# Substitutions in a minibinder against a SAVED domain-containing protein

The target is a SAVED domain-containing protein from Staphylococcus saprophyticus.

Target sequence: MDCYIEYDKNKDEYIYLNNKNKFPKLKLTISNKESNSSDLLLLVATTAKITDSQSKHFSHMKRYNLEIDEPKNNSIYSKKQLFNYRDKVINTIENISVENNNLNSIHLLCATQSCLALEIGKMIDSSRHPPIIIYQYTAEKDSKYSWGITLNSVNKEFLVRR

Starting binder sequence: MKIIDIKLSEKTVKKIKKFFEKNKFYELELPDGTKILAAKKGNLVKILVEKGDKNFFIFIDLKKKKASIVELDPNIALMIQGFKKEIKEN

In silico complex, binder last:
């Protein structure tokens, strides 16, 4: 059995990914298509939805939302599901570059499991992908997603504050 | 979760430049098990520190003589760790 270890915060333990072939689809929805911003918002939501209020600092951007129908803790449970979601995220990043002229940066907000975060990081390539700024969720009321780290840039500021 | 901003002395800037003279990338493990990835490109230095169950990122601008230290969520730290090849190559 090929297994990946995933941390289950609710049980305070690590769990193994199984080999099941059936799993929820990671669905892409594109909104705010009329935006003139050269910065683009990419959301990846498998453990929780990322709401408009949580992402309000990015409301002027075109929005690519990758989401499963019922986001919840441990929603990723199979190796095939993990790789399917990883490939969907990376393909979406590449399609963003093709579909949006004069793209400055992708602003990435993730509400997902650690296994998917790791796999996404492995696949990002500075020579192929646009600059990606990864934001952390802050629990503070005034500063949700208030700062990020530019992952794959040679010439952009590494720490980004909003 | 905090961002800590630090002003660097010229002496500290010179020490950092000297440390990176021969190698632009370091992967280190300290005696207490702390793991450090550090890379310099031009005047910019990036450091990922894993200390116990906590992850810190240190960004240094040697020209501006400034450093920022942030504590990372585990998922962000894992995404950066997955991106390790790109950090090494700058």
């Amino acid at each position: 059995m090929d297994c990946y270890i995933e941390y289950d915060k609710n049980k305070d333990e690590y769990i193994y990914l199984n080999n099941k072939n059936k799993f929820p689809k990671l669905k892409l929805t594109i909104s705010n298509k009329e935006s003139n911003s050269s910065d683009l918002l990419l959301l990846v939501a498998t453990t929780a939805k990322i709401t408009d209020s949580q992402s309000k600092h990015f409301s002027h951007m075109k929005r690519y939302n990758l989401e499963i129908d019922e986001p919840k803790n441990n929603s990723i449970y199979s190796k095939k599901q993990l790789f399917n979601y990883r490939d969907k995220v990376i393909n979406t990043i590449e399609n963003i570059s093709v579909e949006n002229n004069n793209l400055n940066s992708i602003h990435l907000l993730c509400a997902t499991q650690s296994c998917l975060a790791l796999e996404i990081g492995k696949m990002i390539d500075s020579s192929r992908h646009p600059p990606i700024i990864i934001y952390q969720y802050t629990a503070e009321k005034d500063s949700k997603y208030s700062w990020g780290i530019t992952l794959n840039s040679v010439n952009k500021e590494f720490l980004v504050r909003r | 979760m905090k961002i800590i901003d630090i002003k660097l002395s010229e002496k500290t800037v010179k020490k950092i430049k000297k440390f990176f003279e021969k190698n632009k990338f370091y992967e280190l493990e300290l005696p207490d098990g702390t793991k450090i990835l550090a890379a310099k490109k031009g005047n910019l230095v990036k450091i990922l520190v894993e200390k116990g169950d906590k992850n810190f990122f240190i960004f240094i601008d040697l020209k501006k003589k400034k450093a920022s230290i942030v504590e990372l969520d585990p998922n962000i730290a894992l995404m950066i760790q997955g991106f390790k090849k790109e950090i090494k190559e700058n």

All structures and binding effects here come from computation rather than experiment.

## Candidate 1

Binder F59 packs on target F158, while binder N75 hydrogen-bonds to the backbone of target T112 and rests against S114. Following F to M at position 59 and N to S at position 75, how does binding compare with the template (the best design so far, here the starting one)?

Result: Predicted binding is comparable, so the template stays. M59 touches target F158 and L159, while S75 keeps the S114 contact without the hydrogen bond. Gains and losses may cancel.

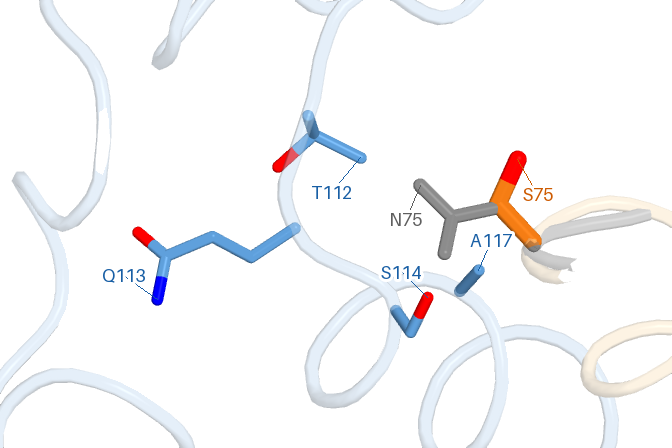
N to S at binder position 75 near target T112, S114 and A117, with the old side chain gray, the new one orange and target residues blue. Each close-up shows one of several predicted models, with close polar atoms joined by dashes; the description keeps to bonds found in a majority of the models.

## Candidate 2

L78, in the binder's second helix, packs on target S114. Should L to M at position 78 be avoided?

Result: No, it boosts predicted binding, and this becomes the template. M78 keeps S114 and adds target Y7, Y14 and L118. The longer, flexible methionine probably reaches an aromatic and aliphatic patch that leucine covers less well.

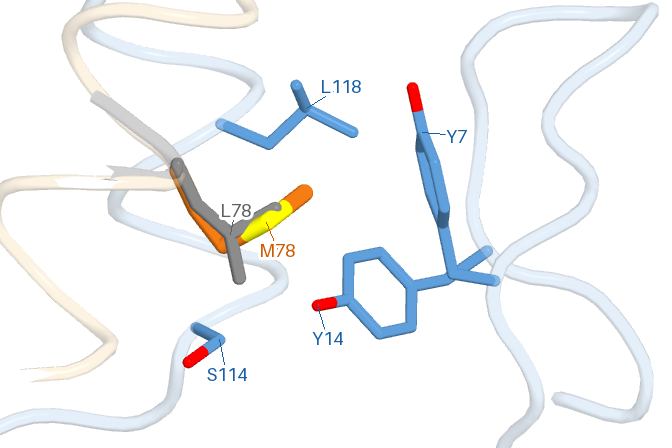
L to M at binder position 78, with target Y7, Y14, S114 and L118.

## Candidate 3

L72, in the binder's sixth strand, packs on target W147. Is binding better after L to M at position 72, or not?

Result: It is predicted to be worse, and the substitution is dropped. M72 loses W147 and only grazes target Q136 and I149. Branched leucine seems to fit the tryptophan ring better.

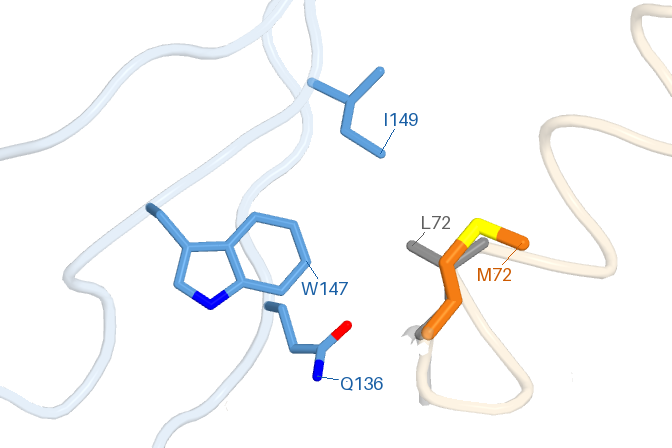
L to M at binder position 72, with target Q136, W147 and I149.

## Candidate 4

N90, the binder's last residue, only brushes target S126. Does N to Q at position 90 gain or lose affinity?

Result: Neither; predicted affinity is conserved, and the template stays. Q90 lies lightly against target S126 and V154, probably too peripheral to matter. Elsewhere, binder D5 loses its salt bridge to target R161 at no evident cost.

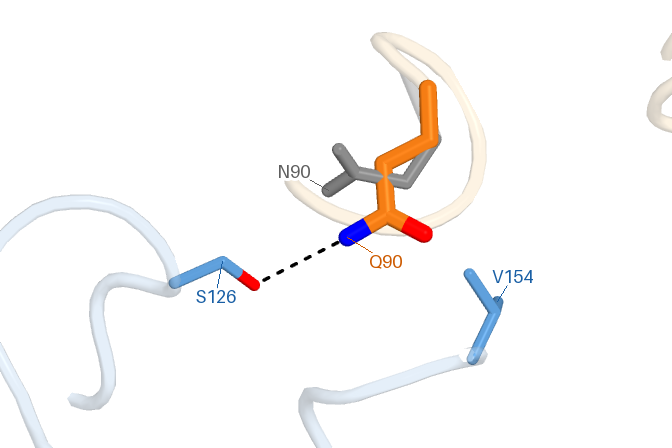
N to Q at binder position 90, with target S126 and V154.

## Candidate 5

In the template's second helix, N75 hydrogen-bonds to target T112 and S114 and touches A117. Binder Q81 hydrogen-bonds to target Y7 and packs on L118. How does binding compare following N to Y at position 75 and Q to R at position 81?

Result: The two designs are expected to bind comparably, so neither substitution is kept. Y75 packs on target C110 and A117 and hydrogen-bonds to the Y135 backbone, while R81 lies against Y7. The new contacts may simply compensate for the old.

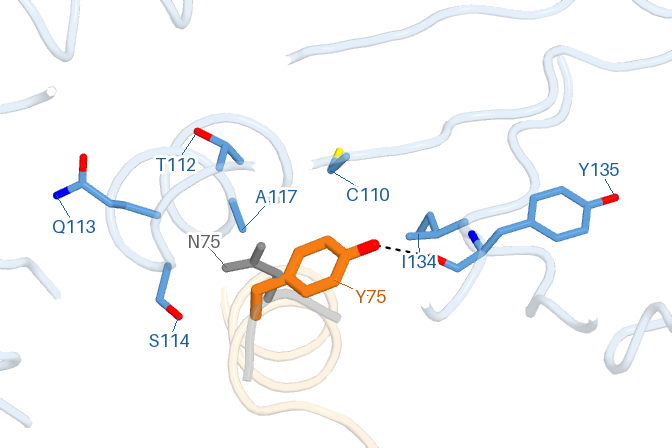
N to Y at binder position 75, with target residues including C110, A117 and Y135.

## Candidate 6

Binder D73, in the loop before the second helix, packs on target Q136 and makes a backbone hydrogen bond to it. Binder K84 barely reaches target D12. Should D to H at position 73 with K to Y at position 84 be avoided?

Result: Yes, predicted binding drops, and the pair is discarded. H73 keeps both Q136 interactions, and Y84 finds no lasting partner. The contacts do not explain the loss, and either substitution could be responsible.

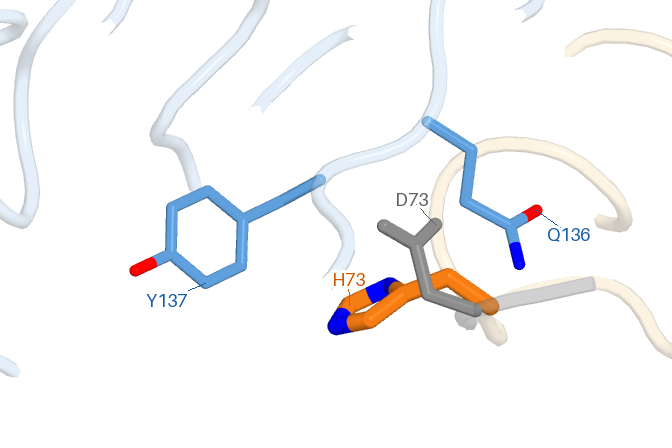
D to H at binder position 73, with target Q136 and Y137.

## Candidate 7

E71, in the binder's sixth strand, makes a backbone hydrogen bond to target Q136. Is binding better after E to D at position 71?

Result: No, it is computed to be worse, so E71 stays. D71 keeps the bond, but neighboring binder L72 loses target W147. Aspartate is less suited to strands than glutamate and may disturb this segment.

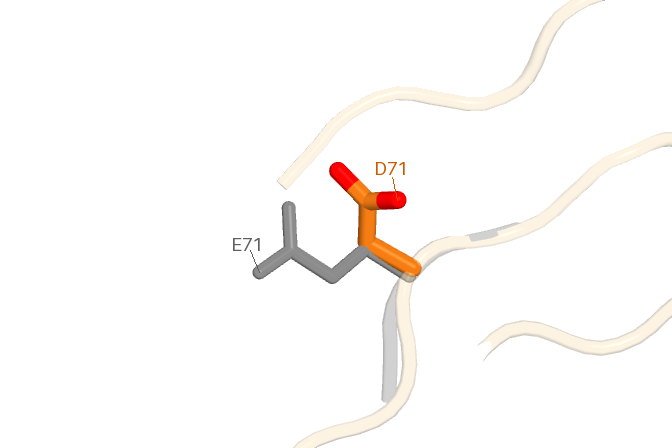
E to D at binder position 71, with no target residue near enough to be drawn.

## Candidate 8

Binder S68, in the sixth strand, grazes target L159 and R161, and binder I76, in the second helix, packs on target I134 and Q136. Does S to M at position 68 with I to V at position 76 gain or lose affinity?

Result: Neither; modelled affinity is about the same, and the template stays. V76 keeps both partners and M68 packs on target F158. That gain may be offset as binder I3 and D5 lose target R161 and binder K46 loses F158.

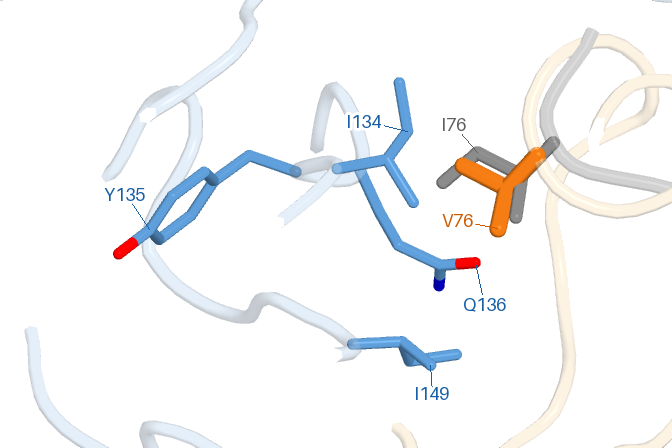
I to V at binder position 76, with target I134, Y135, Q136 and I149.

## Candidate 9

Binder V70, in the sixth strand, packs on target W147, and binder N75 hydrogen-bonds to target T112 and S114. How does binding compare following V to I at position 70 and N to I at position 75?

Result: Predicted binding is comparable, and neither is carried forward. I70 rests on target L159 instead, and I75 touches Q113. The asparagine's hydrogen bonds again appear replaceable.

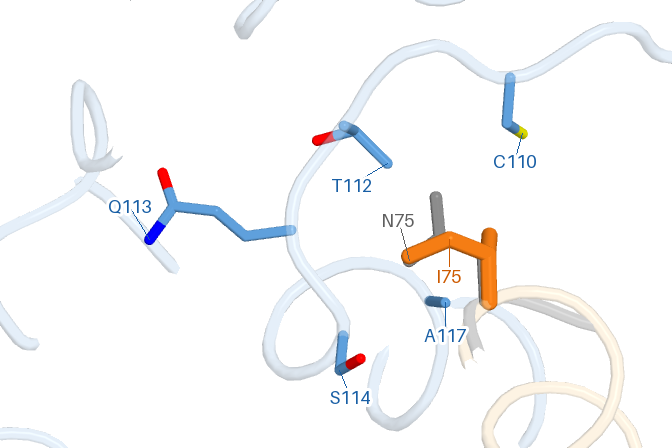
N to I at binder position 75, with target residues including T112, Q113 and S114.

## Candidate 10

Binder D73 lies against target Q136 and bonds to it through the backbone. Should D to L at position 73 be avoided?

Result: No, computed binding improves, making this the template. L73 keeps the same interactions, and binder M1 now packs on Q136 too. Leucine may cost less to shield from water than charged aspartate, though the contacts reveal little. Losing the charge is no guarantee, since H73 came in a pair that fared worse.

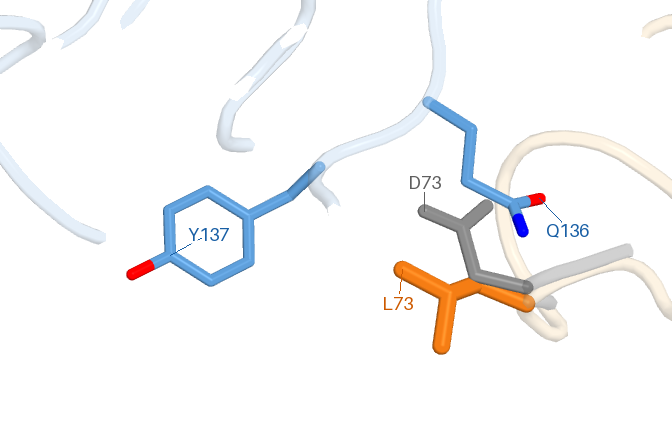
D to L at binder position 73, with target Q136 and Y137.

## Candidate 11

Binder N75 hydrogen-bonds to target T112 and S114, and binder I76 packs on target Q136. Is binding better after N to L at position 75 and I to L at position 76?

Result: No, the prediction is worse, and both are dropped. L75 packs on target C110, T112 and A117, and L76 on I134, Q136, W147 and I149. However, the hydrogen bonds disappear, and binder M1, I3 and F57 lose contacts. Together the leucines may shift the binder's seating, but neither is tested alone.

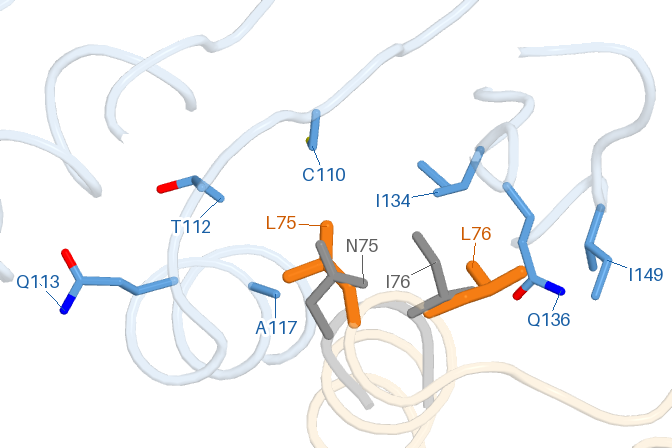
N to L at binder position 75 and I to L at 76, with target residues including C110, T112, I134 and Q136.

## Candidate 12

M79, in the binder's second helix, packs among target L108, A117, I120 and I134. Does M to I at position 79 gain or lose affinity?

Result: It loses predicted affinity, so M79 stays. I79 keeps target A117 and I134 and adds L151, but misses L108 and I120. The shorter, branched side chain probably cannot fill the depth of this hydrophobic pocket.

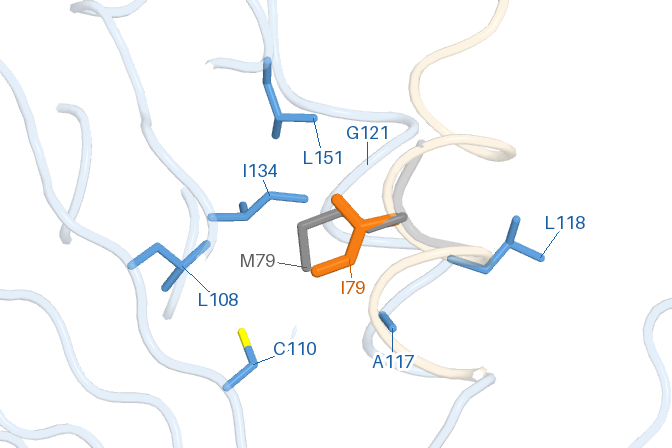
M to I at binder position 79, with target residues including L108, A117, I134 and L151.

## Candidate 13

F59, in the binder's fifth strand, packs on target F158, and binder M79 occupies the pocket by target L108. How does binding compare following F to R at position 59 and M to I at position 79?

Result: Predicted binding is far worse, and the pair is rejected. No reliable bound arrangement emerges, so new contacts cannot be assigned. Since I79 alone was less damaging, R59 probably adds to the harm, perhaps by forcing a charge against a nonpolar surface.

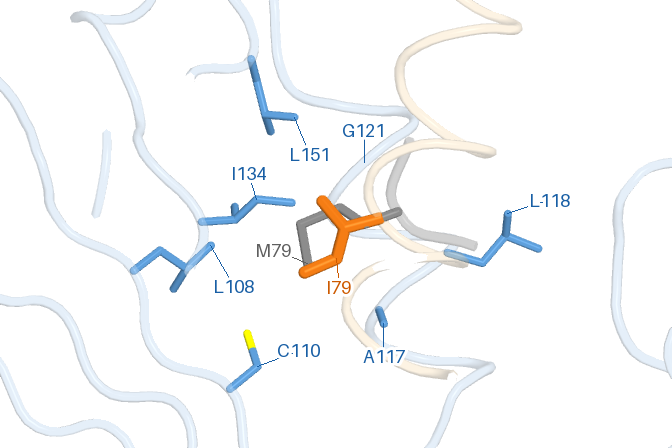
M to I at binder position 79, with target residues including L108, A117 and I134.

## Candidate 14

F57, in the binder's fifth strand, packs on target I149, and binder M79 reaches target L108 and I120. Should F to Y at position 57 with M to I at position 79 be avoided?

Result: Yes, modelled binding drops, and the template stays. Y57 keeps I149 and adds target F158, but I79 again misses L108 and I120. The underfilled pocket could account for the loss, which the tyrosine does not rescue.

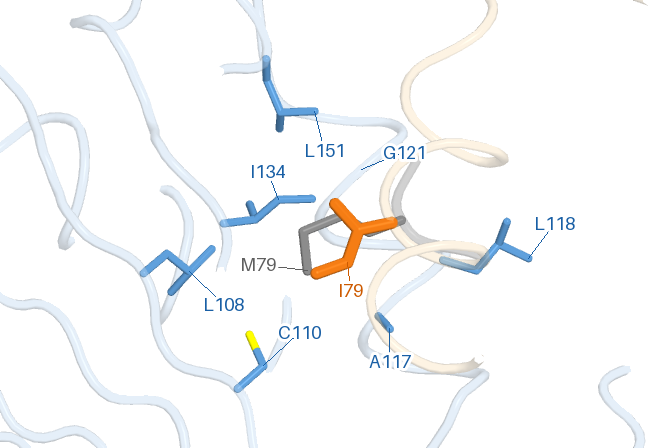
M to I at binder position 79, with target residues including L108, A117, L118 and I134.

## Candidate 15

In the binder's second helix, P74 brushes target S114, and F83 packs on target I124, L151 and N152. Is binding better after P to N at position 74 and F to E at position 83?

Result: No, it is predicted to be far worse, and neither is kept. N74 still only grazes S114. E83 touches target G121 and forms a backbone bond with it, but loses the ring's partners, while binder E86 loses its hydrogen bonds to target S126. A charge on this largely hydrophobic patch is the likelier cause, though removing the proline may contribute.

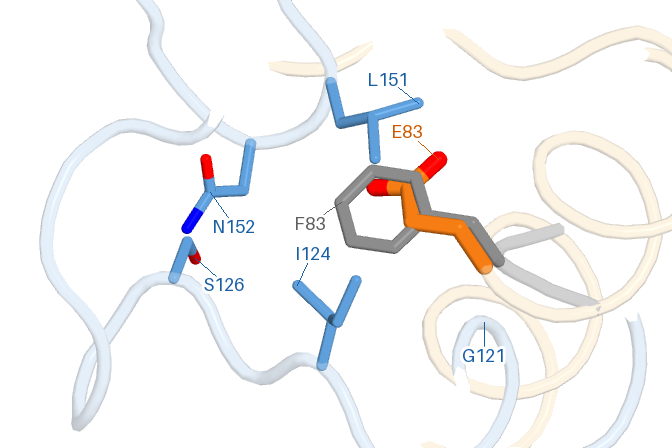
F to E at binder position 83, with target G121, I124, S126, L151 and N152.

## Candidate 16

K35, in the binder's third strand, has no stable contact with the target. Does K to R at position 35 gain or lose affinity?

Result: Neither; expected affinity is conserved, and K35 stays. R35 packs on target K9, but this brings positive charges together, possibly cancelling any benefit.

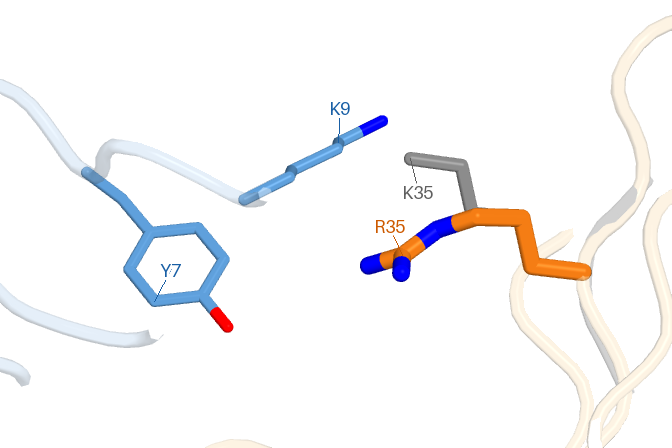
K to R at binder position 35, with target Y7 and K9.

## Candidate 17

M1, at the binder's N-terminus, packs on target Q136, and binder K46, in the fourth strand, packs on target F158. How does binding compare following M to G at position 1 and K to G at position 46?

Result: Predicted binding is better, and both enter the template. G1 only skims target T138, A139, E140 and W147, and G46 skims F158. Meanwhile, binder F59 gains target I149 and L159, and binder K64 forms a salt bridge with target E157. Removing bulk may let the sheet settle closer, though neither glycine can be credited alone.

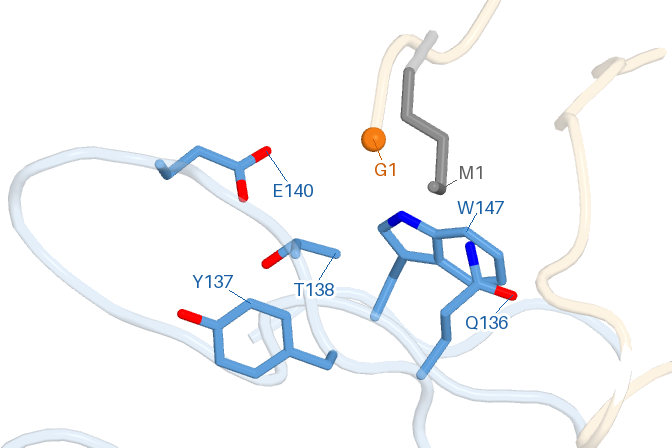
M to G at binder position 1, with target Q136, Y137, T138, E140 and W147.

## Candidate 18

Binder F59 now packs on target I149, F158 and L159, and binder M78 on target Y7, S114 and L118. Should F to W at position 59 with M to L at position 78 be avoided?

Result: Yes, computed binding drops, and the template stays. W59 loses I149, L78 trades Y7 for target K9, and binder L44 loses F158. Reversing the gain of candidate 2 probably hurts, and tryptophan may also be too bulky, but the effects are not separated.

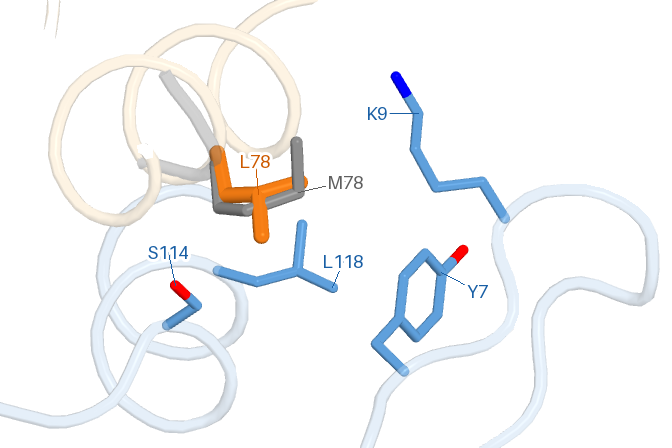
M to L at binder position 78, with target Y7, K9, S114 and L118.

## The final design

The best design is candidate 17, predicted to bind far better than the start, with a confidently modelled interface. It carries M to G at position 1, K to G at 46, D to L at 73 and L to M at 78.

Final binder sequence: GKIIDIKLSEKTVKKIKKFFEKNKFYELELPDGTKILAAKKGNLVGILVEKGDKNFFIFIDLKKKKASIVELLPNIAMMIQGFKKEIKEN

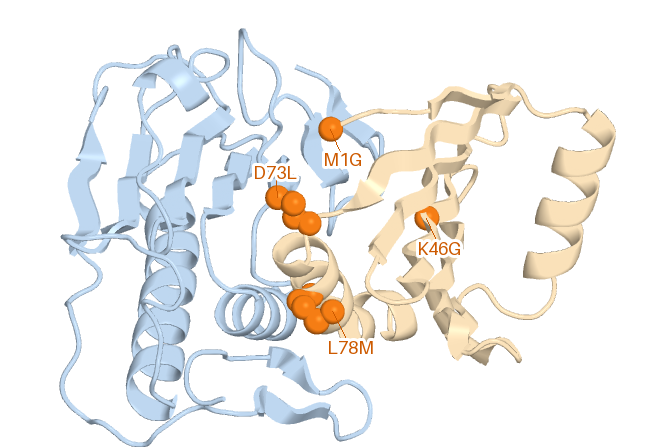
The final complex, with the target pale blue, the binder pale orange and side chains that differ from the start as orange spheres.

## What this target wants from a binder

The predictions favor hydrophobic packing from the binder's second helix. Methionine suits position 78, against target Y7 and L118, and position 79, reaching target L108 and I120. Phenylalanine at 83 covers target I124 and L151.

On the binder's sheet, they favor leucine at 72 against target W147 and a medium-to-large nonpolar residue, such as phenylalanine, at 59 against target I149, F158 and L159. Glutamate at 71 and leucine at 73 hold target Q136 through backbone hydrogen bonds. Glycines at 1 and 46 are favored as a pair. Positions 35 and 90 tolerate conservative changes, and 75 accepts several side chains in the combinations tried.

The predictions argue against isoleucine at 79, methionine at 72, aspartate at 71 and leucines at both 75 and 76. The largest predicted losses come with a charge at 59 or 83, each introduced alongside another substitution.